Biochemist: The target is DNA-entry nuclease from Paenibacillaceae, possibly just one domain of it: MQGDGVRYDRYNRMLYHPDYHPNQGKPYTTKENAYLCKHYIRGQVKTLALDMGRTEHSIRQHVNELRRLGQFDHYKSMVFKDE

The starting nanobody, numbered sequentially along its chain, is: DVQLVESGGGLVNPGGSLRLSCAASGRTKDIPIMGWFRQAPGKEREFVVAITLSGHTEDAVSLEGRFTISRDNAKNTVYLQINSLRPEDTAVYYCASGRAAIGLDLSSLSSYDYWGQGTLVTVSS

The two are predicted to dock like this:
């Protein structure tokens, strides 16, 4: 399954694979939105997507939505308490 | 499958330092998270520190920053630098690897799929 079953689109982005994308299709939590916006750096989306367990396509679409709603900077600046 | 082998454990005086290594082999391309846990006799295995593929790190606050993780992706190896060792740090230290952790609890044992056999660190009292 891992590695042997990995498929890519024409832009070399990993398609859905259950071992790499356990969060695919789940709503984004506040912690996830903050992590995403703090680490969304041009040229580094492949590693960010793997960190978050979501496809690169899903990550890019969600960032586009957060920017459209004016929420990107809100999440990027967010600070969490330790638990 | 991923195989993890820890090394670098041993006997050290209080206040000393150790560097542990964890070499990964098998299907090691783009491992989303790697981390360190420890287990003292009679206690539950506890989270120490973890690192993501992008280089983000999280550590247990109770350890006061004395534990630092780094990752060498070319060697498929993570390192744990342990400074200012105390007798209470005596434990078996385990390396672990897992799937993506954001949205999952990095400190939870269930976030990690593969585990090493551990390396013993003993801090003399």
């Amino acid at each position: 399954m891992q590695g042997d079953g990995v498929r890519y689109d024409r832009y070399n982005r990993m398609l859905y694979h259950p071992d790499y994308h356990p969060n695919q299709g789940k709503p984004y939590t506040t912690k996830e939105n903050a992590y995403l916006c703090k680490h969304y750096i041009r040229g580094q989306v492949k590693t960010l997507a793997l960190d978050m367990g979501r496809t690169e396509h899903s990550i890019r679409q969600h960032v586009n939505e957060l920017r459209r709603l004016g929420q990107f900077d809100h999440y990027k600046s967010m600070v969490f308490k330790d638990e | 499958d991923v195989q993890l082998v820890e090394s670098g454990g041993g006997l050290v005086n209080p206040g000393g330092s150790l560097r542990l290594s964890c070499a990964a082999s098998g299907r090691t391309k783009d491992i989303p998270i790697m981390g360190w846990f420890r287990q003292a006799p009679g206690k539950e295995r506890e989270f120490v520190v973890a690192i993501t593929l992008s280089g983000h790190t999280e550590d247990a606050v109770s350890l006061e920053g004395r534990f630092t993780i780094s990752r060498d992706n070319a060697k498929n190896t993570v390192y744990l630098q342990i400074n200012s060792l105390r007798p209470e740090d005596t434990a078996v230290y385990y390396c672990a690897s897992g799937r993506a952790a954001i949205g999952l609890d990095l400190s939870s044992l269930s976030s990690y799929d593969y585990w090493g056999q551990g390396t013993l660190v003993t801090v003399s009292s």

Structural biologist: Every structure and outcome here is computed, with effects inferred by comparing predicted interfaces rather than measured.

Biochemist: Assess whether S54E damages predicted binding to the target.

Structural biologist: It does; predicted binding suffers. The binder's S54, in CDR2, hydrogen-bonds to the target's Y35 and D51. With glutamate the model cannot place the binder reliably, perhaps because two negative charges would meet at D51. The starting design remains the parent.

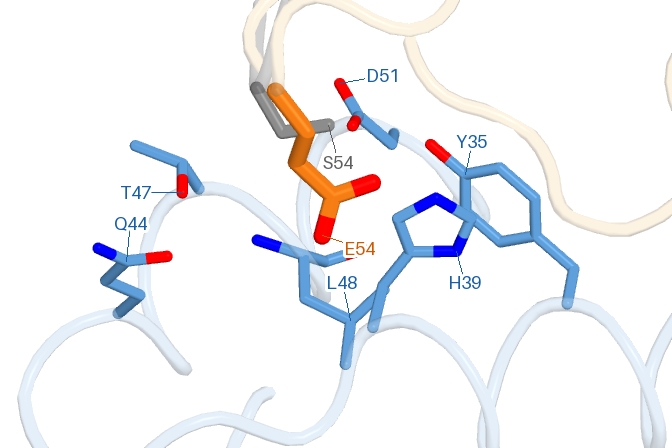
S54E laid onto the earlier design's pose near target Y35 and D51, with the old side chain gray, the new one orange and target residues blue. Each close-up shows one of several predicted models, with close polar atoms joined by dashes; only those that persist from model to model count as bonds in the text.

Biochemist: What is your verdict on R99E: a help, a hindrance, or neither?

Structural biologist: A hindrance, by prediction. The binder's R99, in CDR3, rests against the target's D19, and the variant finds no dependable binding position. Reversing the charge probably turns attraction into repulsion.

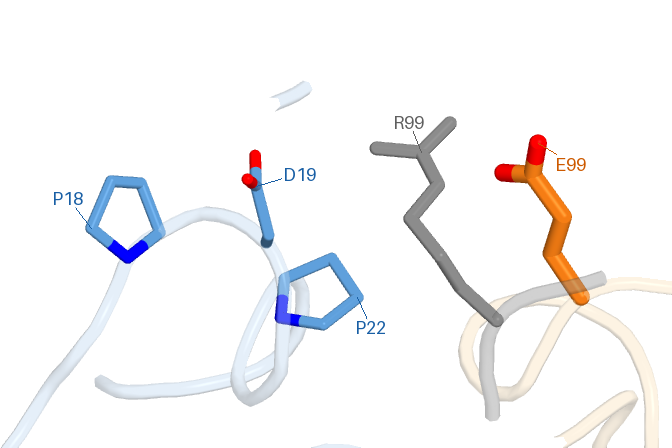
R99E with target P18, D19 and P22.

Biochemist: Is P32K harmful or helpful?

Structural biologist: Harmful, the model suggests. The binder's P32, in CDR1, only grazes the target's L50 and D51. With lysine the docking becomes uncertain, so there are no trustworthy contacts to explain the loss.

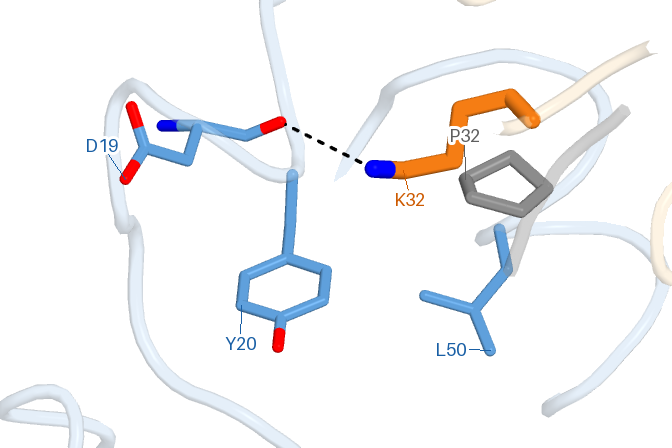
P32K with target D19, Y20 and L50.

Biochemist: Does S54L make the modelled binder less effective?

Structural biologist: No, far more effective, and it becomes the parent. Leucine gives up serine's side-chain hydrogen bonds but keeps the backbone bond to the target's D51, and nestles among target Y35, H39, Q44, T47, L48 and D51. Filling this partly hydrophobic helical patch seems worth more than the lost bonds. The binder's E58 also gains a salt bridge to target K31, while its A101 and L104 gain backbone hydrogen bonds to target N23 and K31, respectively.

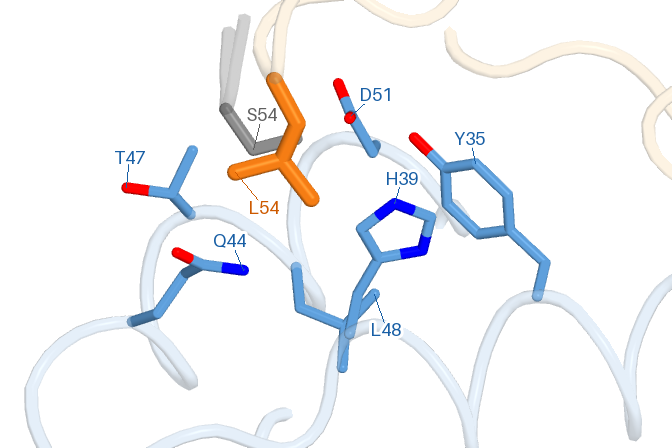
S54L with target Y35, H39, Q44, T47, L48 and D51.

Biochemist: Tell me whether G103N gains or loses predicted affinity.

Structural biologist: It loses predicted affinity. The binder's G103, in CDR3, skims the target's N23, T29, K31 and E32. Asparagine leans on T29, but binder D30 loses contact with target L50. The loop may need glycine's small size or backbone freedom.

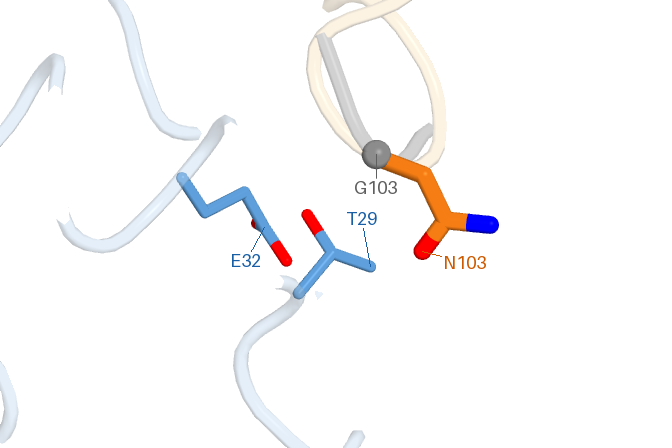
G103N with target T29 and E32.

Biochemist: Assess whether K29L damages binding in the model.

Structural biologist: It doesn't; modelled binding is stable. Neither side chain at this CDR1 position touches the target consistently. Binder P32 gains contact with target L50 while binder L54 loses target D51, and the parent stays.

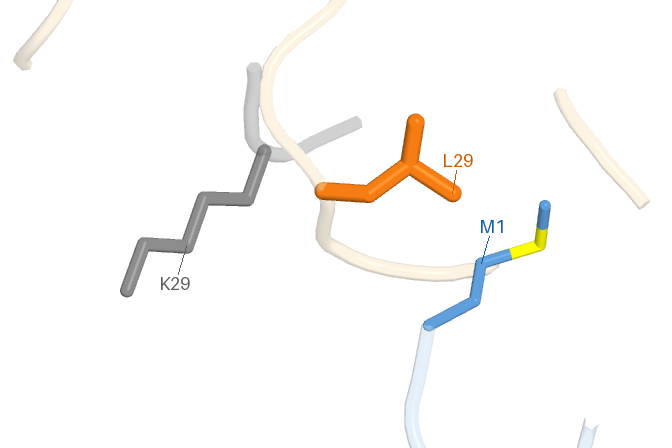
K29L with target M1.

Biochemist: Could you give me your verdict on T52M?

Structural biologist: Neither help nor hindrance, as predicted. The binder's T52, in CDR2, hydrogen-bonds to the target's Y35 and D51. Methionine lies against both instead, while binder L54 loses Y35. Packing apparently compensates for the bonds, but the swap isn't kept.

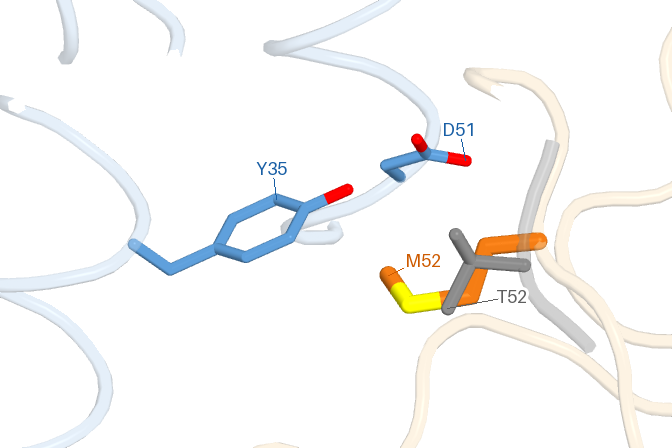
T52M with target Y35 and D51.

Biochemist: Is H56Y harmful or helpful?

Structural biologist: Helpful, in the prediction, so it joins the parent. The binder's H56, in CDR2, sits against the target's Y35. Tyrosine keeps that contact and also reaches target K31, touching it and forming a hydrogen bond, which plausibly explains the gain.

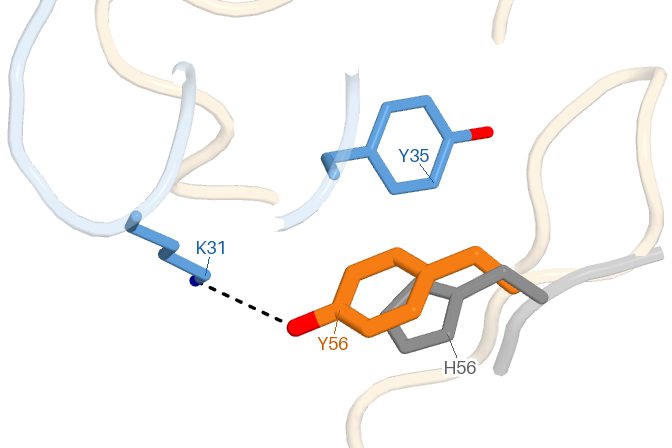
H56Y with target K31 and Y35.

Biochemist: Does P32I render the binder less effective?

Structural biologist: No, it's predicted to be more effective, and is carried forward. Where proline only brushed the target's L50, isoleucine makes a proper hydrophobic contact. CDR1 also seems to resettle: binder D30 leaves L50, binder T28 meets target Y20, and binder K29 forms a salt bridge with target D19.

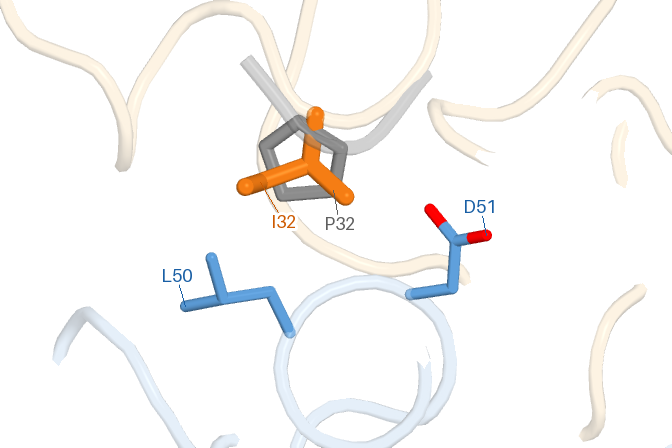
P32I with target L50 and D51.

Biochemist: Tell me whether K29Y/Y56V gains or loses affinity in the model.

Structural biologist: It gains predicted affinity and becomes the parent. At binder position 29, tyrosine gives up the salt bridge but spreads over the target's H17, D19 and Y20. At binder 56, valine trades target K31 for H39 while keeping Y35, and binder L54 regains Y35 too. This variant alone can't tell us which swap deserves the credit.

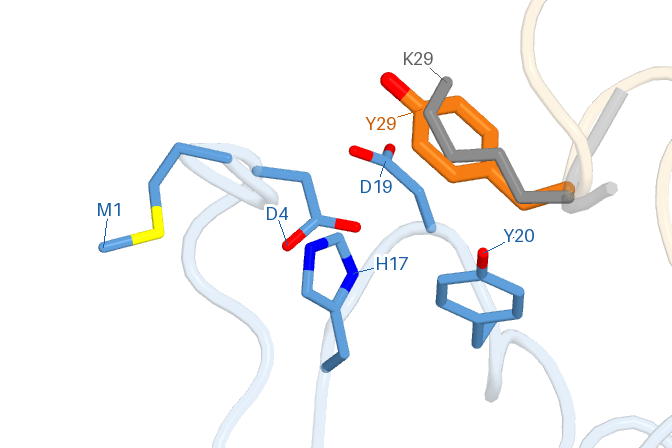
K29Y with target H17, D19 and Y20.

Biochemist: Assess whether Y29D/A100I damages predicted binding.

Structural biologist: It does; predicted binding suffers badly. The binder's new aspartate loses target H17 and brings a negative charge close to target D19. In CDR3, isoleucine touches target P22 just as alanine does. Binder R27 and R99 gain bonds to D19, but CDR2 loses contacts with target D51 and Y35, along with its salt bridge to K31. Repulsion and added bulk could both contribute.

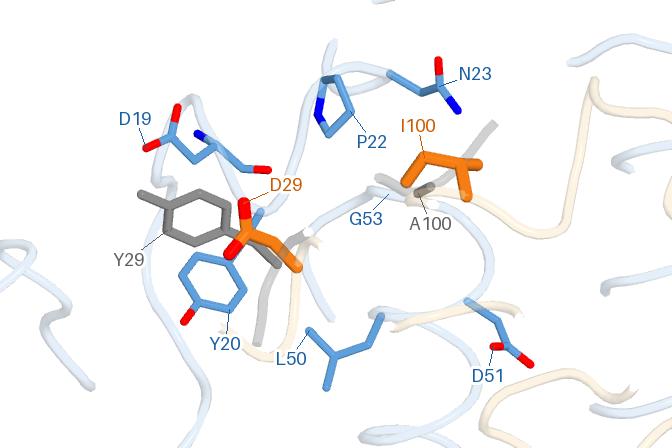
Y29D/A100I with target D19, Y20, P22 and N23.

Biochemist: Is T57S a help, a hindrance, or neither?

Structural biologist: Neither, really, in the model. This CDR2 position makes no lasting target contact with either side chain, so removing a methyl group changes little. The parent keeps threonine.

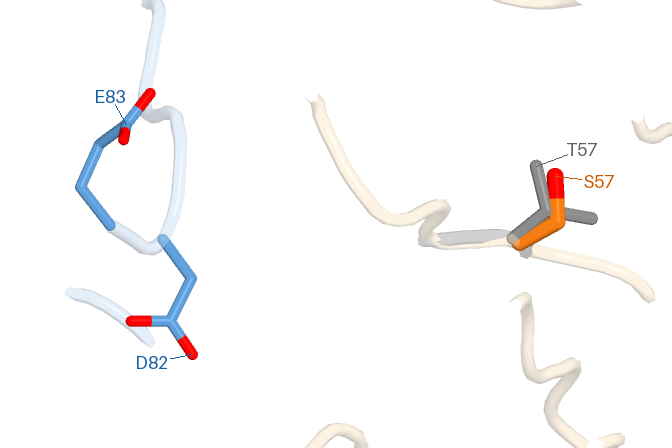
T57S with target D82 and E83.

Biochemist: Is L104Y harmful or helpful?

Structural biologist: Predicted to be harmful. The binder's L104, in CDR3, lies against the target's K31, E32 and Y35, with a backbone hydrogen bond to K31. Tyrosine loses all that and merely grazes target N23, and binder E58 loses its salt bridge. The ring probably can't fit leucine's place on the helix.

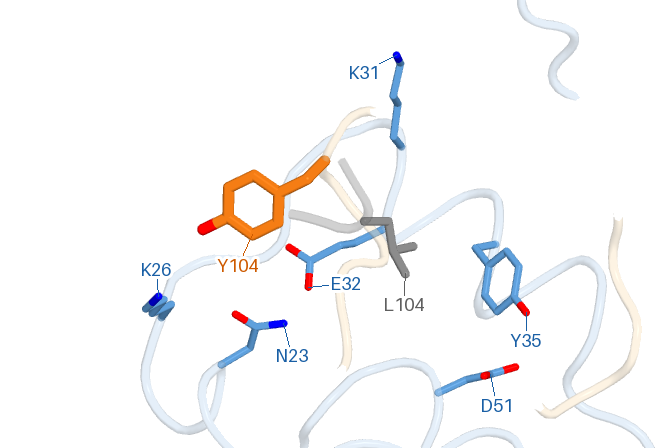
L104Y with target N23, K31, E32 and Y35.

Biochemist: Does A100Y make the modelled binder less effective?

Structural biologist: Yes, far less effective. Tyrosine still touches the target's P22, but binder Y29, T52 and L54 lose packing with target H17, D51 and Y35, respectively. I infer there is little room here, so isoleucine may also have contributed to the Y29D/A100I loss.

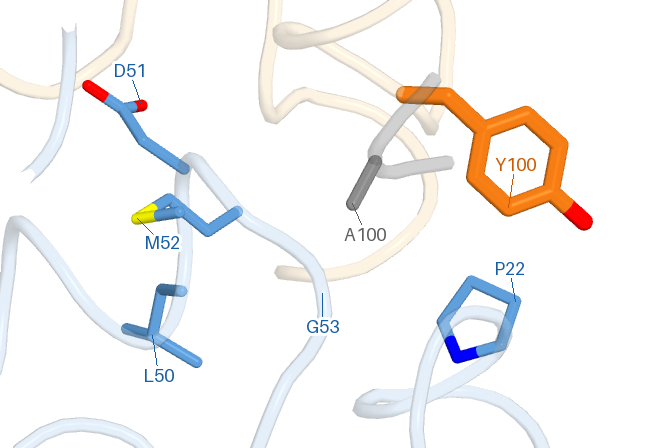
A100Y with target P22, L50, D51, M52 and G53.

Biochemist: Tell me whether L53Y gains or loses predicted affinity.

Structural biologist: It loses predicted affinity. Either residue at this CDR2 position touches the target's T47 and L50 and bonds through its backbone to D51. The losses lie elsewhere: binder L54, E58 and A100 part from target Y35, K31 and P22, respectively. The rigid ring may nudge the binder out of position.

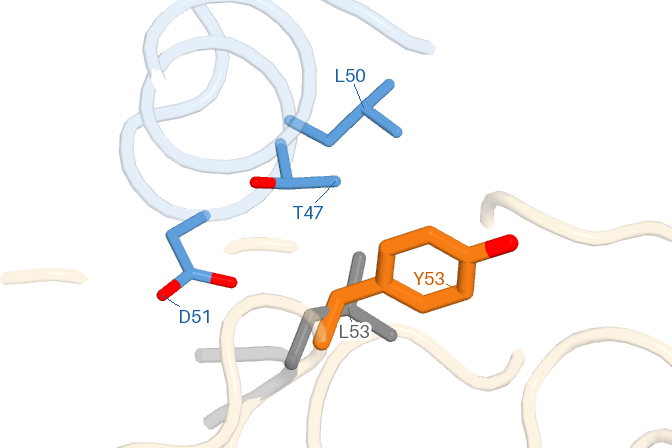
L53Y with target T47, L50 and D51.

Biochemist: Assess whether Y29K damages binding in the model.

Structural biologist: It doesn't; modelled binding holds steady. Lysine loses the target's H17, keeps D19 and Y20, and restores the D19 salt bridge, while binder G103 gains a backbone bond to target N23. Since undoing K29Y costs little, Y56V probably supplied most of that pair's gain. The parent retains tyrosine.

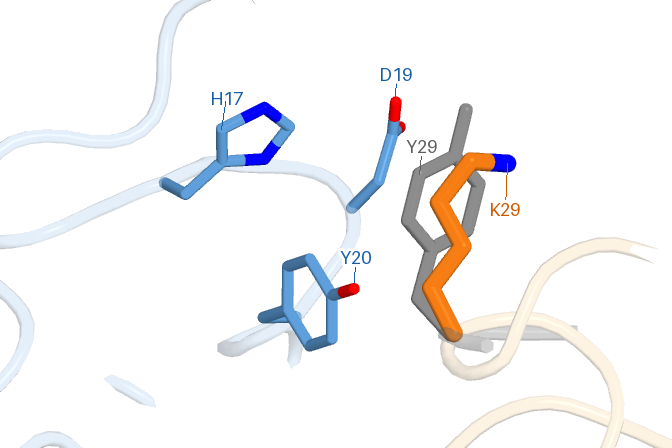
Y29K with target H17, D19 and Y20.

Biochemist: And your verdict on L53K?

Structural biologist: No real predicted change, so leucine stays. Lysine loses the target's T47 but keeps L50 and the backbone bond to D51, while binder L54 gains packing against D51. Lysine's flexible hydrocarbon stem can apparently stand in for leucine.

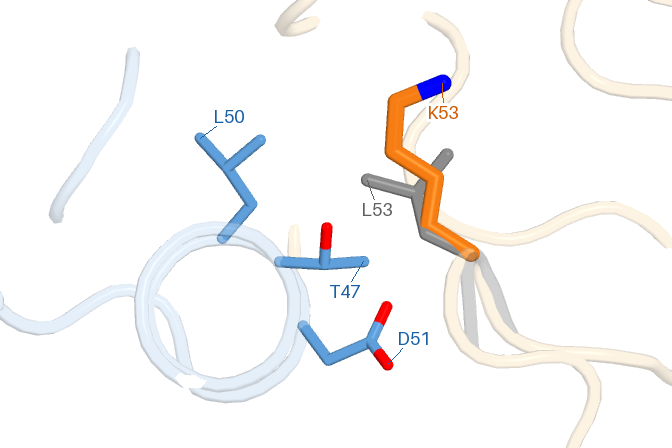
L53K with target T47, L50 and D51.

Biochemist: Is T52G/L54A harmful or helpful?

Structural biologist: Harmful, according to the model. Glycine forfeits the binder's hydrogen bonds to target Y35 and D51. Alanine keeps the backbone bond to D51, but of leucine's packing partners it reaches only target T47. Both swaps thin the interface, and their shares can't be separated.

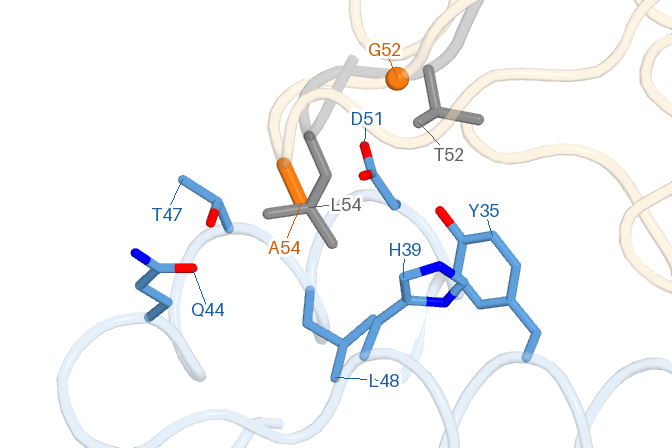
T52G/L54A with target Y35, H39, Q44, T47, L48 and D51.

Biochemist: Does L53W render the binder less effective?

Structural biologist: Yes, it's predicted to be less effective. Tryptophan preserves the contacts with target T47, L50 and D51, but binder L54 loses target Y35 and L48, and binder I102 loses target P22. As with tyrosine, a bulky ring seems to unsettle other contacts.

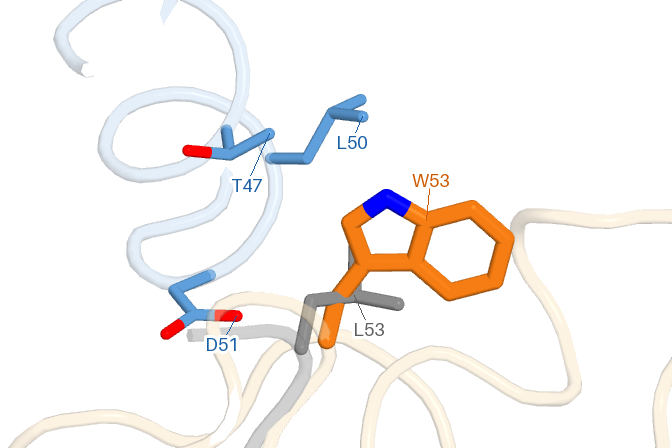
L53W with target T47, L50 and D51.

Biochemist: Which design comes out best overall?

Structural biologist: The one carrying K29Y/P32I/S54L/H56V, with a confidently modelled interface and far better predicted binding than the start: DVQLVESGGGLVNPGGSLRLSCAASGRTYDIIIMGWFRQAPGKEREFVVAITLLGVTEDAVSLEGRFTISRDNAKNTVYLQINSLRPEDTAVYYCASGRAAIGLDLSSLSSYDYWGQGTLVTVSS

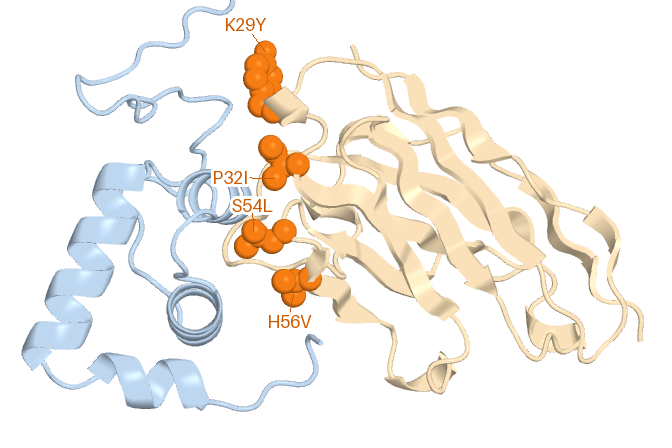
The final complex, with the target pale blue, the binder pale orange and side chains that differ from the start as orange spheres.

Biochemist: So what does this target want from a binder?

Structural biologist: Above all, the predictions favor hydrophobic side chains that fit its helices. That means leucine at binder position 54 among target Y35, H39, T47 and L48, valine at 56 beside Y35 and H39, isoleucine at 32 against L50, and leucine at 104 against K31, E32 and Y35. Binder 52 accepts threonine or methionine, and 53 leucine or lysine, with backbone bonds from 53 and 54 to target D51.

Around that core, they favor binder R99 paired with target D19, binder E58 paired with target K31, and tyrosine or lysine at binder 29 over target D19 and Y20. They argue against acids facing the target's D19 or D51, lysine at binder 32, aromatic rings at 53 or 104, enlarging binder A100 or G103, and shrinking 52 and 54 together.